# Fitting an antibody to a charged helical face of a phage integrase domain

The site posed a problem of mixed chemistry. Its helices and adjoining loops carried many lysines, a cluster of acidic residues and a little nonpolar surface, and burying such charged groups costs energy unless something replaces the water around them. The target was a phage integrase central domain-containing protein from Paenibacillus, and the binder was an antibody Fv.

Target sequence: MASYTKIKANNKQGYKWICTLEGPPDPLTGKRKQIPRRGDTQKEAFARAQAVYDQLSRGINAKKNKSLLFEDVAEEWFRVYSKGKVKKRSIITRGVEIKNLNKHFAKRKISTITHRNFQECLYQLFEQGYSFNTISGFKTTANMIFKYAIKNKYILDNPTTDSIIPVKMLTVAEIENKDQLVEEKYLENPTDILYIRSTFLQECNNL

Starting binder: VH: QVQLQQSGAELVKPGASVKLSCKASGYTFTFRYMYWVKQRPGQGLEWIGEINAGSGDTNFNEKFKSKATLTVDKSSSTAYMQLSSLTSEDSAVYYCTRGYSKGYWGQGTLVTVSA VL: DIQMTQSPASLSVSVGETVTITCRASENIDDDLAWYQQKQGKSPQLLVYAADSLADGVPSRFSGSGSGTQYSLKINSLQSEDFGSYYCQHYGSTTYTFGGGTKLEIK

Here is the predicted structure of the unmutated complex.
Amino acid sequence: MASYTKIKANNKQGYKWICTLEGPPDPLTGKRKQIPRRGDTQKEAFARAQAVYDQLSRGINAKKNKSLLFEDVAEEWFRVYSKGKVKKRSIITRGVEIKNLNKHFAKRKISTITHRNFQECLYQLFEQGYSFNTISGFKTTANMIFKYAIKNKYILDNPTTDSIIPVKMLTVAEIENKDQLVEEKYLENPTDILYIRSTFLQECNNL
Amino acid sequence: QVQLQQSGAELVKPGASVKLSCKASGYTFTFRYMYWVKQRPGQGLEWIGEINAGSGDTNFNEKFKSKATLTVDKSSSTAYMQLSSLTSEDSAVYYCTRGYSKGYWGQGTLVTVSA
Amino acid sequence: DIQMTQSPASLSVSVGETVTITCRASENIDDDLAWYQQKQGKSPQLLVYAADSLADGVPSRFSGSGSGTQYSLKINSLQSEDFGSYYCQHYGSTTYTFGGGTKLEIK
């Protein structure tokens, strides 16, 4: 609830506005602190008061959620996802991808996972020899989990946004030998993709 | 609802080994770490170590690295802790727990090491 | 590793009193601290996590506070069922540490 009061001021118009907002409730006491801020206009005073309100709300929300680990949110999302109208094959695939995500992020507070952290994880998977399609699935499941986290106001930003899935970069030596036309099978073949996912899903079925 | 059911009390001789179990239900076992805690009679709680039930990766309190071995059986959703070269100092209740901030603990397994 | 110093080691109080138990960390633990209650012969029960977040089903007479290296558990209007042992625990690293415990006895 916003209220406004004029006060005398040493400026050209001779007055300023005070906008007072009632702040978010203190999680321990339930009491709300008043947030008075000054401005040359009601709009300016309100904007300054609202900025403080938003900061307090973010602090209160961040404190409330600061123990949420990635593994907590991933399992929470998976329960919701599994009860929706989704194919059983998709549920199995997401479960396998969560197990892999948990190798990297399980014990991380979800609010501390940055874009840089996620990007480095994709590079690690690439260097370990995972295919583009496997890494793409990993990113897809991570994106679903982080979108869920944003929807539930656990975090503000999605660390997967605009992340890059690495591709093989040929060395100078490999470029010079390319005329030998050794056909490397990049994992774009649907049969290869299904076999890899089937094998991976078989290991995950020990859920 | 999350449940952690631990194996029954053990009476063992010094120098022997014992393998304790913790069967989990009510959640996706392979999505979580399992933690093990020791409590001697009349004493406080000590963290022993942890295992990622999905990967098998472990971390230990340095005090227990040579004493405890942690494993899982994914198909039965069961975590195991083996204690080796038992002494009277190993007589304690041992707990499994799914998480410190989560509040899910097994009922404890009493191990008594007696000559 | 992070050491947790809990005080007092024991406390004898009457029903209806207010009790404060403290826990000091050897370094900043960024509110990665839990409080447990353990009644004789029972498993530990989570009271508070993240320094000040009350676990589900825990009565509102329990509260956690603190930051950095200094943390407290407060019990307002102590009830007869509140006696037992209390432990703090740091959980924000690859190793985890319990405080030494506080035995709460009713006069």
């Amino acid at each position: 609830m916003a209220s406004y009061t004029k006060i005398k001021a040493n400026n050209k118009q001779g007055y300023k506005w005070i906008c007072t907002l009632e702040g978010p409730p203190d999680p321990l006491t339930g009491k709300r602190k008043q947030i008075p801020r000054r401005g040359d206009t009601q709009k300016e005073a309100f904007a300054r008061a609202q900025a403080v309100y938003d900061q307090l709300s973010r602090g209160i929300n961040a404190k409330k959620n600061k123990s949420l680990l990635f593994e907590d949110v991933a399992e929470e999302w998976f329960r919701v996802y599994s009860k929706g109208k989704v194919k059983k094959r998709s549920i199995i695939t997401r479960g396998v991808e969560i197990k892999n995500l948990n190798k990297h992020f399980a014990k991380r507070k979800i609010s501390t996972i940055t874009h840089r952290n996620f990007q480095e994880c994709l590079y690690q998977l690439f260097e370990q020899g995972y295919s583009f399609n496997t890494i793409s699935g990993f990113k897809t499941t991570a994106n679903m989990i982080f979108k869920y986290a944003i929807k539930n106001k656990y975090i503000l930003d999605n660390p997967t946004t605009d992340s890059i899935i690495p591709v093989k970069m040929l060395t100078v030596a490999e470029i010079e030998n390319k005329d030998q036309l050794v056909e490397e099978k990049y994992l774009e073949n649907p049969t290869d993709i299904l076999y890899i996912r089937s094998t991976f899903l078989q290991e995950c079925n020990n859920l | 609802q999350v449940q952690l059911q631990q194996s029954g009390a053990e009476l063992v001789k010094p120098g022997a080994s014992v393998k304790l179990s913790c069967k989990a239900s009510g959640y996706t076992f392979t999505f979580r770490y399992m933690y093990w805690v020791k409590q001697r009679p009349g004493q406080g709680l000590e963290w022993i170590g942890e295992i990622n039930a999905g990967s098998g990766d472990t971390n230990f309190n340095e005090k227990f690295k040579s004493k405890a071995t942690l494993t899982v059986d994914k198909s039965s959703s069961t975590a195991y802790m083996q204690l080796s070269s038992l002494t009277s100092e190993d007589s304690a209740v041992y707990y499994c727990t799914r998480g410190y901030s989560k509040g899910y603990w097994g009922q404890g397994t009493l191990v008594t090491v007696s000559a | 590793d992070i050491q947790m110093t809990q005080s007092p080691a024991s406390l004898s109080v009457s029903v209806g009193e207010t009790v404060t138990i403290t826990c000091r960390a050897s370094e900043n633990i960024d509110d990665d601290l839990a409080w447990y209650q353990q009644k004789q012969g029972k498993s530990p029960q989570l009271l508070v996590y993240a320094a000040d977040s009350l676990a589900d089903g825990v009565p509102s007479r329990f509260s956690g506070s603190g930051s950095g290296t200094q943390y407290s558990l407060k019990i307002n209007s102590l009830q007869s069922e509140d006696f037992g042992s209390y432990y703090c625990q740091h959980y924000g690293s690859t190793t985890y540490t319990f405080g030494g415990g506080t035995k709460l006895e009713i006069k």

All structures and outcomes here were computed, and none was confirmed by experiment. A script chose the changes and applied them to the best design so far, called the parent. Binder residues are marked heavy or light and numbered sequentially along each chain, not by an antibody scheme.

## Step 1: heavy p.Gly54Ser

The complex bearing heavy p.Gly54Ser was predicted to be far looser than the parent's. Heavy Gly54, in CDR-H2, had no lasting contact with the target, and the serine variant could not be placed reliably, so contacts did not explain the loss. The loop may have needed a backbone conformation that glycine adopts more easily. The change was dropped.

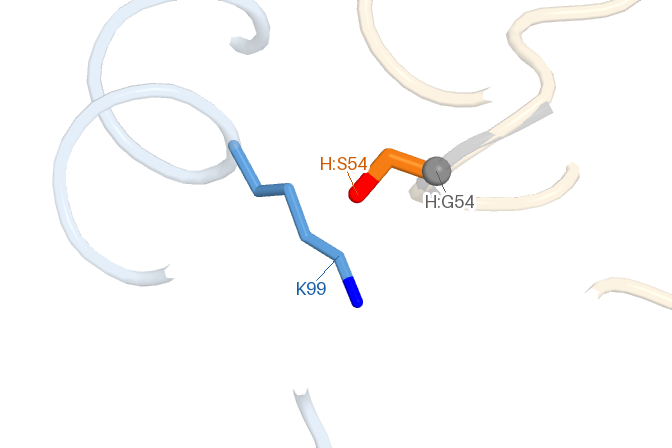
Heavy p.Gly54Ser overlaid on the parent's pose near target Lys99, with the old residue in gray, the new in orange and the target in blue. The close-ups each come from a single predicted structure, whose polar contacts are dashed; the text counts only contacts that most of the models share.

## Step 2: heavy p.Thr28His and p.Arg32Phe

Judged against the parent, heavy p.Thr28His with p.Arg32Phe greatly diminished predicted binding. In CDR-H1, heavy Thr28 had rested against target Glu75 and hydrogen-bonded to it through the backbone, while heavy Arg32 had formed salt bridges with target Glu71, Asp72 and Glu75. The variant had no dependable pose and was discarded. Taking the positive charge away from that acidic cluster was a plausible cause, although the histidine could have contributed.

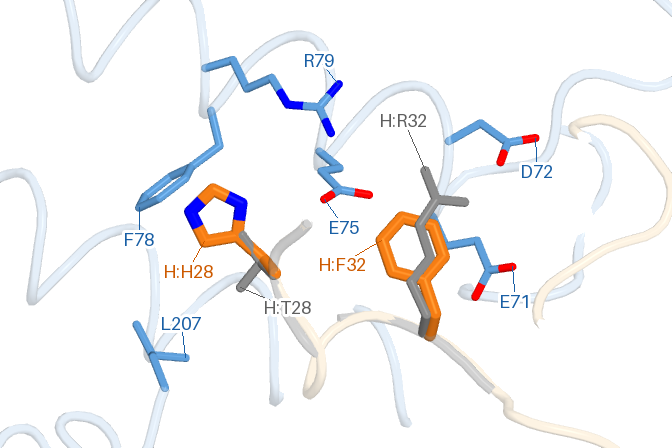
Heavy p.Thr28His and p.Arg32Phe overlaid on the parent's pose beside target Glu71, Asp72, Glu75 and Phe78.

## Step 3: heavy p.Glu50Trp

Heavy p.Glu50Trp was flagged for a large predicted loss of affinity. The CDR-H2 glutamate had paired with Lys107 in a target loop. Tryptophan is neutral and much bulkier, so lost charge pairing or crowding could have been responsible, but the modelled complex was too uncertain to say. The parent stayed.

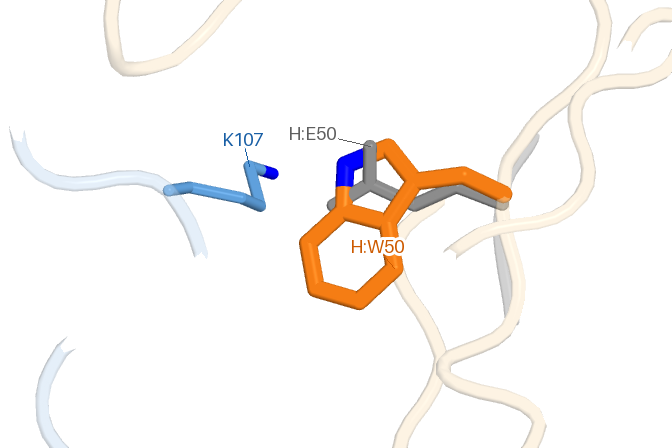
Heavy p.Glu50Trp overlaid on the parent's pose beside target Lys107.

## Step 4: light p.Asp31Gly

For light p.Asp31Gly, predicted binding was lower than the parent's. Light Asp31, in CDR-L1, had lain against target Lys66 and formed a salt bridge with it, whereas glycine made no persistent contact. A backbone hydrogen bond appeared between light Ser93 and target Lys107 but apparently did not compensate, and the aspartate was kept.

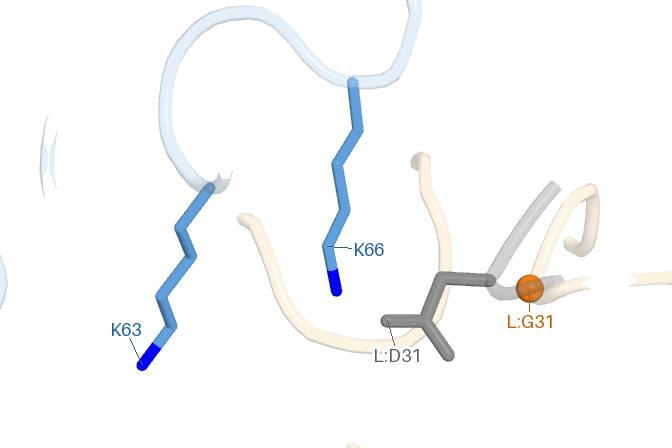
Light p.Asp31Gly with target Lys63 and Lys66.

## Step 5: heavy p.Phe31Asn and p.Lys102His

Heavy p.Phe31Asn with p.Lys102His was predicted to make a far poorer binder than the parent. Heavy Phe31 had nestled among target Glu75, Phe78, Gly95, Ile98 and Lys99, with a backbone hydrogen bond to target Asn102. Heavy Lys102, in CDR-H3, had paired with target Asp72. A small polar amide would hardly replace the ring, and a mostly neutral histidine would weaken the charge pair. Either could have accounted for the loss, and the variant, which found no reliable pose, was dropped.

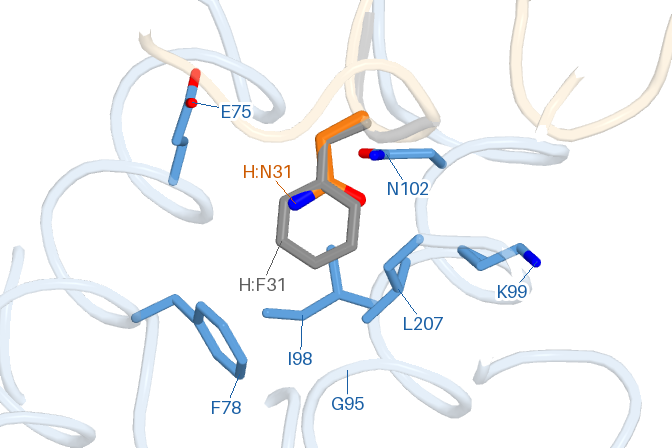
Heavy p.Phe31Asn overlaid on the parent's pose among target Phe78, Gly95, Ile98 and Lys99.

## Step 6: heavy p.Asn52Tyr and p.Ser55Asp

The complex bearing heavy p.Asn52Tyr and p.Ser55Asp was predicted to be tighter, and this design became the parent. In CDR-H2, heavy Asn52 had only grazed target Asn102. The longer tyrosine lay against target Asn102 and Lys103 and hydrogen-bonded to the backbone of target Lys99. Heavy Asp55 kept the serine's contact with target Lys103 and added a salt bridge.

The binder shifted, so that heavy Asp57 also paired with target Lys103, while heavy Arg32 lost its packing against target Asp72 but kept the salt bridge. Both changes made chemical sense, and neither could be credited alone.

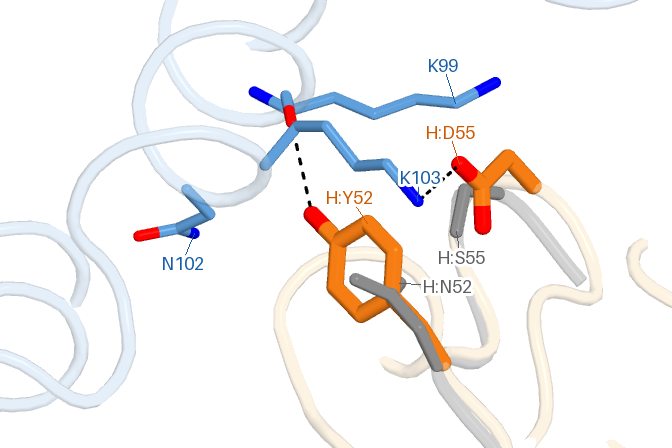
Heavy p.Asn52Tyr and p.Ser55Asp with target Lys99, Asn102 and Lys103, the old binder overlaid on the new pose.

## Step 7: heavy p.Asp57Glu and light p.Tyr49Glu

Judged against the parent, heavy p.Asp57Glu with light p.Tyr49Glu improved predicted binding, and both were carried forward. Light Tyr49, a framework residue, had leaned on target Ser67, and glutamate preserved that contact while adding a hydrogen bond. Heavy Glu57, however, gave up the aspartate's salt bridge and merely brushed target Lys103.

The pose moved again, bringing heavy Tyr52 against target Lys99 and removing the packing of light Asp31 against target Lys66. The gain could have come from the new hydrogen bond or from this resettling.

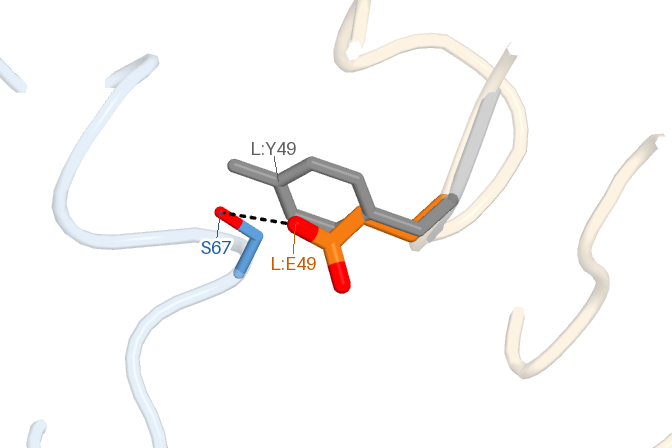
Light p.Tyr49Glu with target Ser67, the old binder overlaid on the new pose.

## Step 8: heavy p.Phe31Met

For heavy p.Phe31Met, computed binding was far lower than the parent's. Methionine still reached target Phe78 and Ile98 and kept the backbone hydrogen bond to target Asn102, but lost the ring's contacts with target Glu75, Gly95 and Lys99. A new hydrogen bond from heavy Tyr52 to target Asn102 did not rescue it. This isolated change suggested that the pocket needed the breadth of a ring as well as hydrophobicity. Phenylalanine stayed.

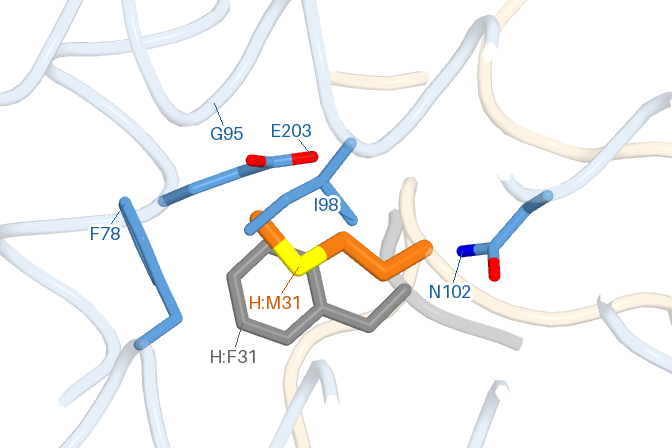
Heavy p.Phe31Met with target Phe78, Gly95, Ile98 and Asn102, the old binder overlaid on the new pose.

## Step 9: heavy p.Asp55Ser and light p.Tyr96Trp

Heavy p.Asp55Ser with light p.Tyr96Trp was predicted to make a much poorer binder than the parent. Reverting to serine removed the salt bridge to target Lys103 and left only a glancing contact. In CDR-L3, light Tyr96 had just reached target Lys107, and tryptophan held no stable contact. The pose shifted, and heavy Gly26 gained a backbone hydrogen bond to target Arg79. The loss fitted a useful role for heavy Asp55, though the tryptophan may have shared the blame. Neither change was kept.

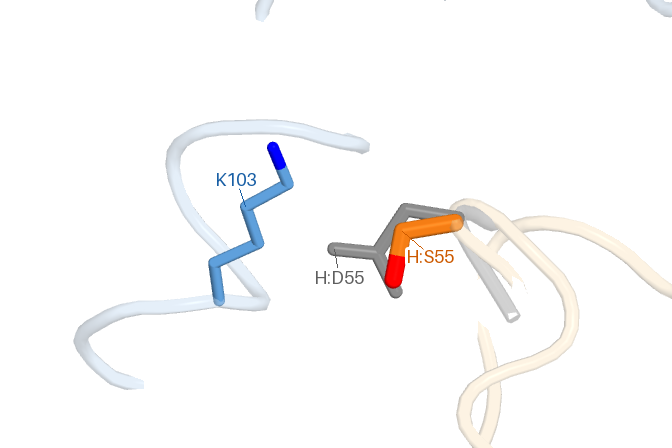
Heavy p.Asp55Ser with target Lys103, the old binder overlaid on the new pose.

## Step 10: heavy p.Arg32Asp and p.Asp55Glu

Heavy p.Arg32Asp with p.Asp55Glu was flagged for a steep fall in predicted affinity and was discarded. Aspartate reversed the charge facing target Glu71, Asp72 and Glu75, presumably turning attraction into repulsion. Glutamate conserved the charge that had paired with target Lys103 and seemed the milder change, but no trustworthy pose emerged to check this.

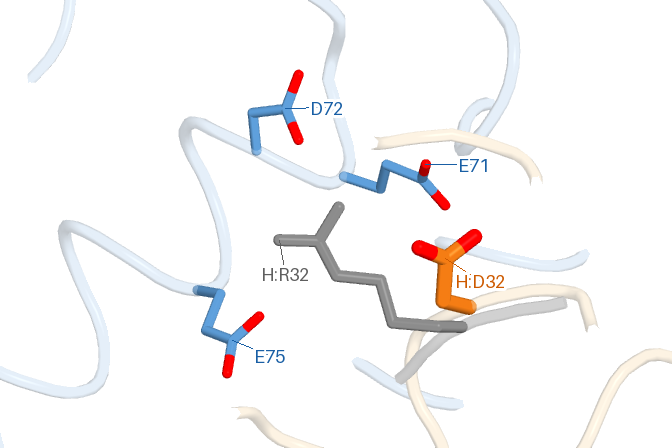
Heavy p.Arg32Asp overlaid on the parent's pose beside target Glu71, Asp72 and Glu75.

## Step 11: heavy p.Tyr27Phe and p.Tyr52Ile

The complex bearing heavy p.Tyr27Phe and p.Tyr52Ile was predicted to be far looser, so the parent stood. Heavy Tyr27 had scarcely met target Glu75, whereas heavy Tyr52 had spanned target Lys99, Asn102 and Lys103. Isoleucine lacks both the ring and the hydrogen-bonding hydroxyl, making it the likelier cause, although the variant's placement was uncertain and the changes were not separated.

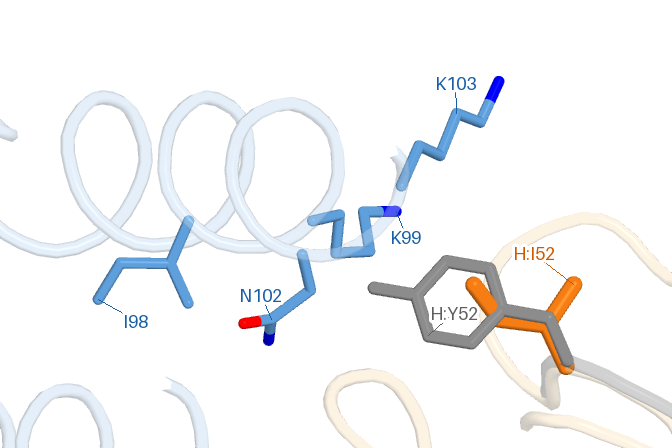
Heavy p.Tyr52Ile with target Ile98, Lys99, Asn102 and Lys103.

## Step 12: heavy p.Tyr33Leu and light p.Ser93Pro

Judged against the parent, heavy p.Tyr33Leu with light p.Ser93Pro sharply diminished predicted binding. Heavy Tyr33 had lain against target Lys107, which light Ser93 only skimmed. Leucine may have offered the lysine a poorer surface than a flat ring, or proline may have distorted CDR-L3. No reliable pose settled the question, and both were dropped.

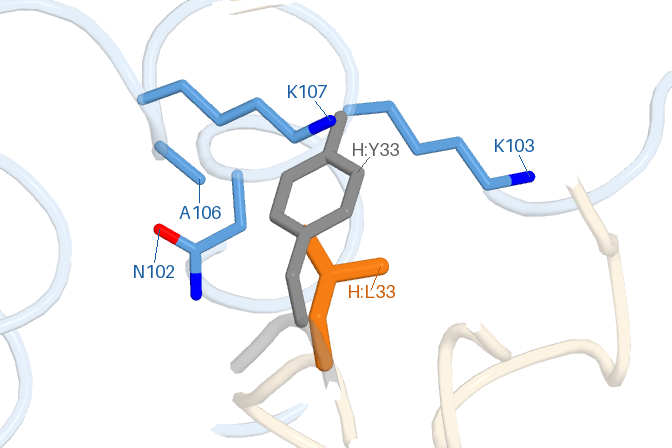
Heavy p.Tyr33Leu with target Asn102, Lys103, Ala106 and Lys107.

## Step 13: heavy p.Thr28Asp and p.Phe31Met

Heavy p.Thr28Asp with p.Phe31Met was flagged for a large computed loss of affinity and was not kept. Heavy Thr28 had hydrogen-bonded to target Glu75 through both backbone and side chain, and aspartate would have put like charges together. The variant could not be positioned with confidence. Since replacing the heavy Phe31 ring with methionine had already been very costly alone, little could be concluded about the aspartate.

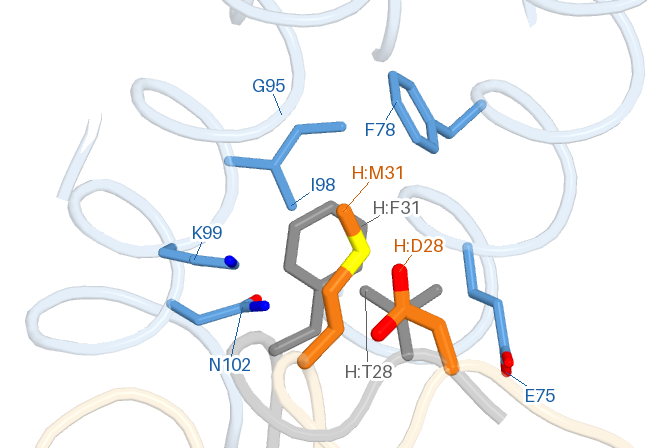
Heavy p.Thr28Asp and p.Phe31Met with target Glu75, Phe78, Ile98 and Asn102.

## Step 14: heavy p.Tyr27Ile and p.Arg32Ser

For heavy p.Tyr27Ile with p.Arg32Ser, predicted binding was far lower, and the parent remained. Serine had neither the reach nor the charge to replace the salt bridges to target Glu71, Asp72 and Glu75. Heavy Tyr27 had made only marginal contact with target Glu75 but might have supported the loop. As with the other replacements of heavy Arg32, no convincing pose emerged.

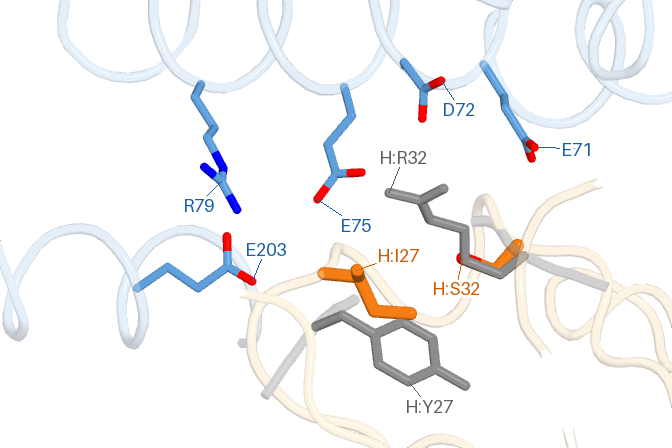
Heavy p.Tyr27Ile and p.Arg32Ser with target Glu71, Asp72, Glu75 and Arg79.

## Step 15: heavy p.Thr28Ile

Heavy p.Thr28Ile was predicted to make a better binder than the parent and was kept. Isoleucine gave up the threonine's side-chain hydrogen bond to target Glu75, retained the backbone one, and settled against target Glu75 and Phe78. Extending the nonpolar contact beside heavy Phe31 was apparently worth more than the hydroxyl, and the shared beta branching may have preserved the loop's shape.

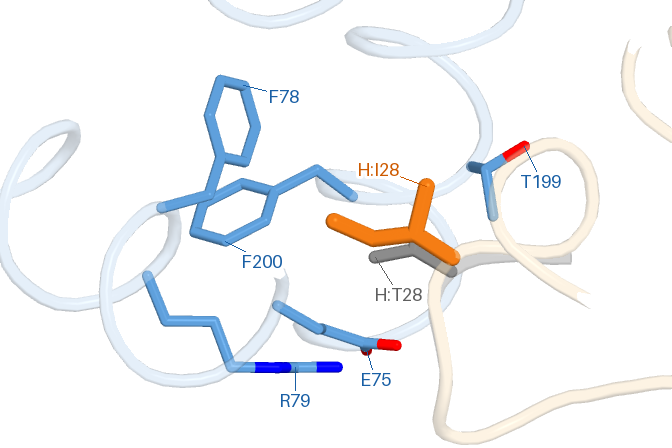
Heavy p.Thr28Ile with target Glu75, Phe78 and Arg79, the old binder overlaid on the new pose.

## The resulting design

The best design carried heavy p.Thr28Ile, p.Asn52Tyr, p.Ser55Asp and p.Asp57Glu, together with light p.Tyr49Glu. It was predicted to bind far better than the starting antibody, and its interface was modelled with confidence.

Final binder: VH: QVQLQQSGAELVKPGASVKLSCKASGYIFTFRYMYWVKQRPGQGLEWIGEIYAGDGETNFNEKFKSKATLTVDKSSSTAYMQLSSLTSEDSAVYYCTRGYSKGYWGQGTLVTVSA VL: DIQMTQSPASLSVSVGETVTITCRASENIDDDLAWYQQKQGKSPQLLVEAADSLADGVPSRFSGSGSGTQYSLKINSLQSEDFGSYYCQHYGSTTYTFGGGTKLEIK

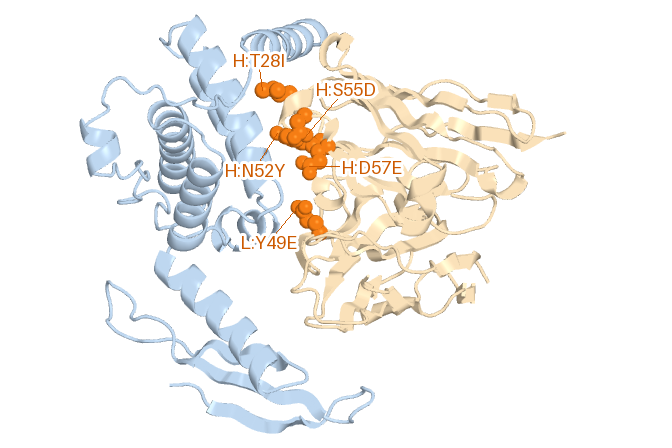
The whole final complex, with the target in pale blue, the binder in pale orange and side chains that differ from the start as orange spheres.

## What the target wanted from a binder

The predictions favored a small nonpolar core surrounded by matched charges. The core was phenylalanine at heavy 31, against target Phe78, Gly95 and Ile98, extended by isoleucine at heavy 28. They also favored arginine at heavy 32 facing the acidic cluster, tyrosines at heavy 33 and 52 lying against target lysines, and aspartate at heavy 55 opposite target Lys103, although these positions were tested only in paired changes.

Single changes supported acids at heavy 50 and light 31, opposite target Lys107 and Lys66 respectively. A hydrogen-bonding glutamate at light 49 seemed to suit target Ser67.

The predictions argued against removing or reversing paired charges, trading interface rings for aliphatic or small polar side chains, and replacing heavy Gly54 even with serine. The exception among the charge pairs was at heavy 57, whose salt bridge was lost in a step that still improved predicted binding.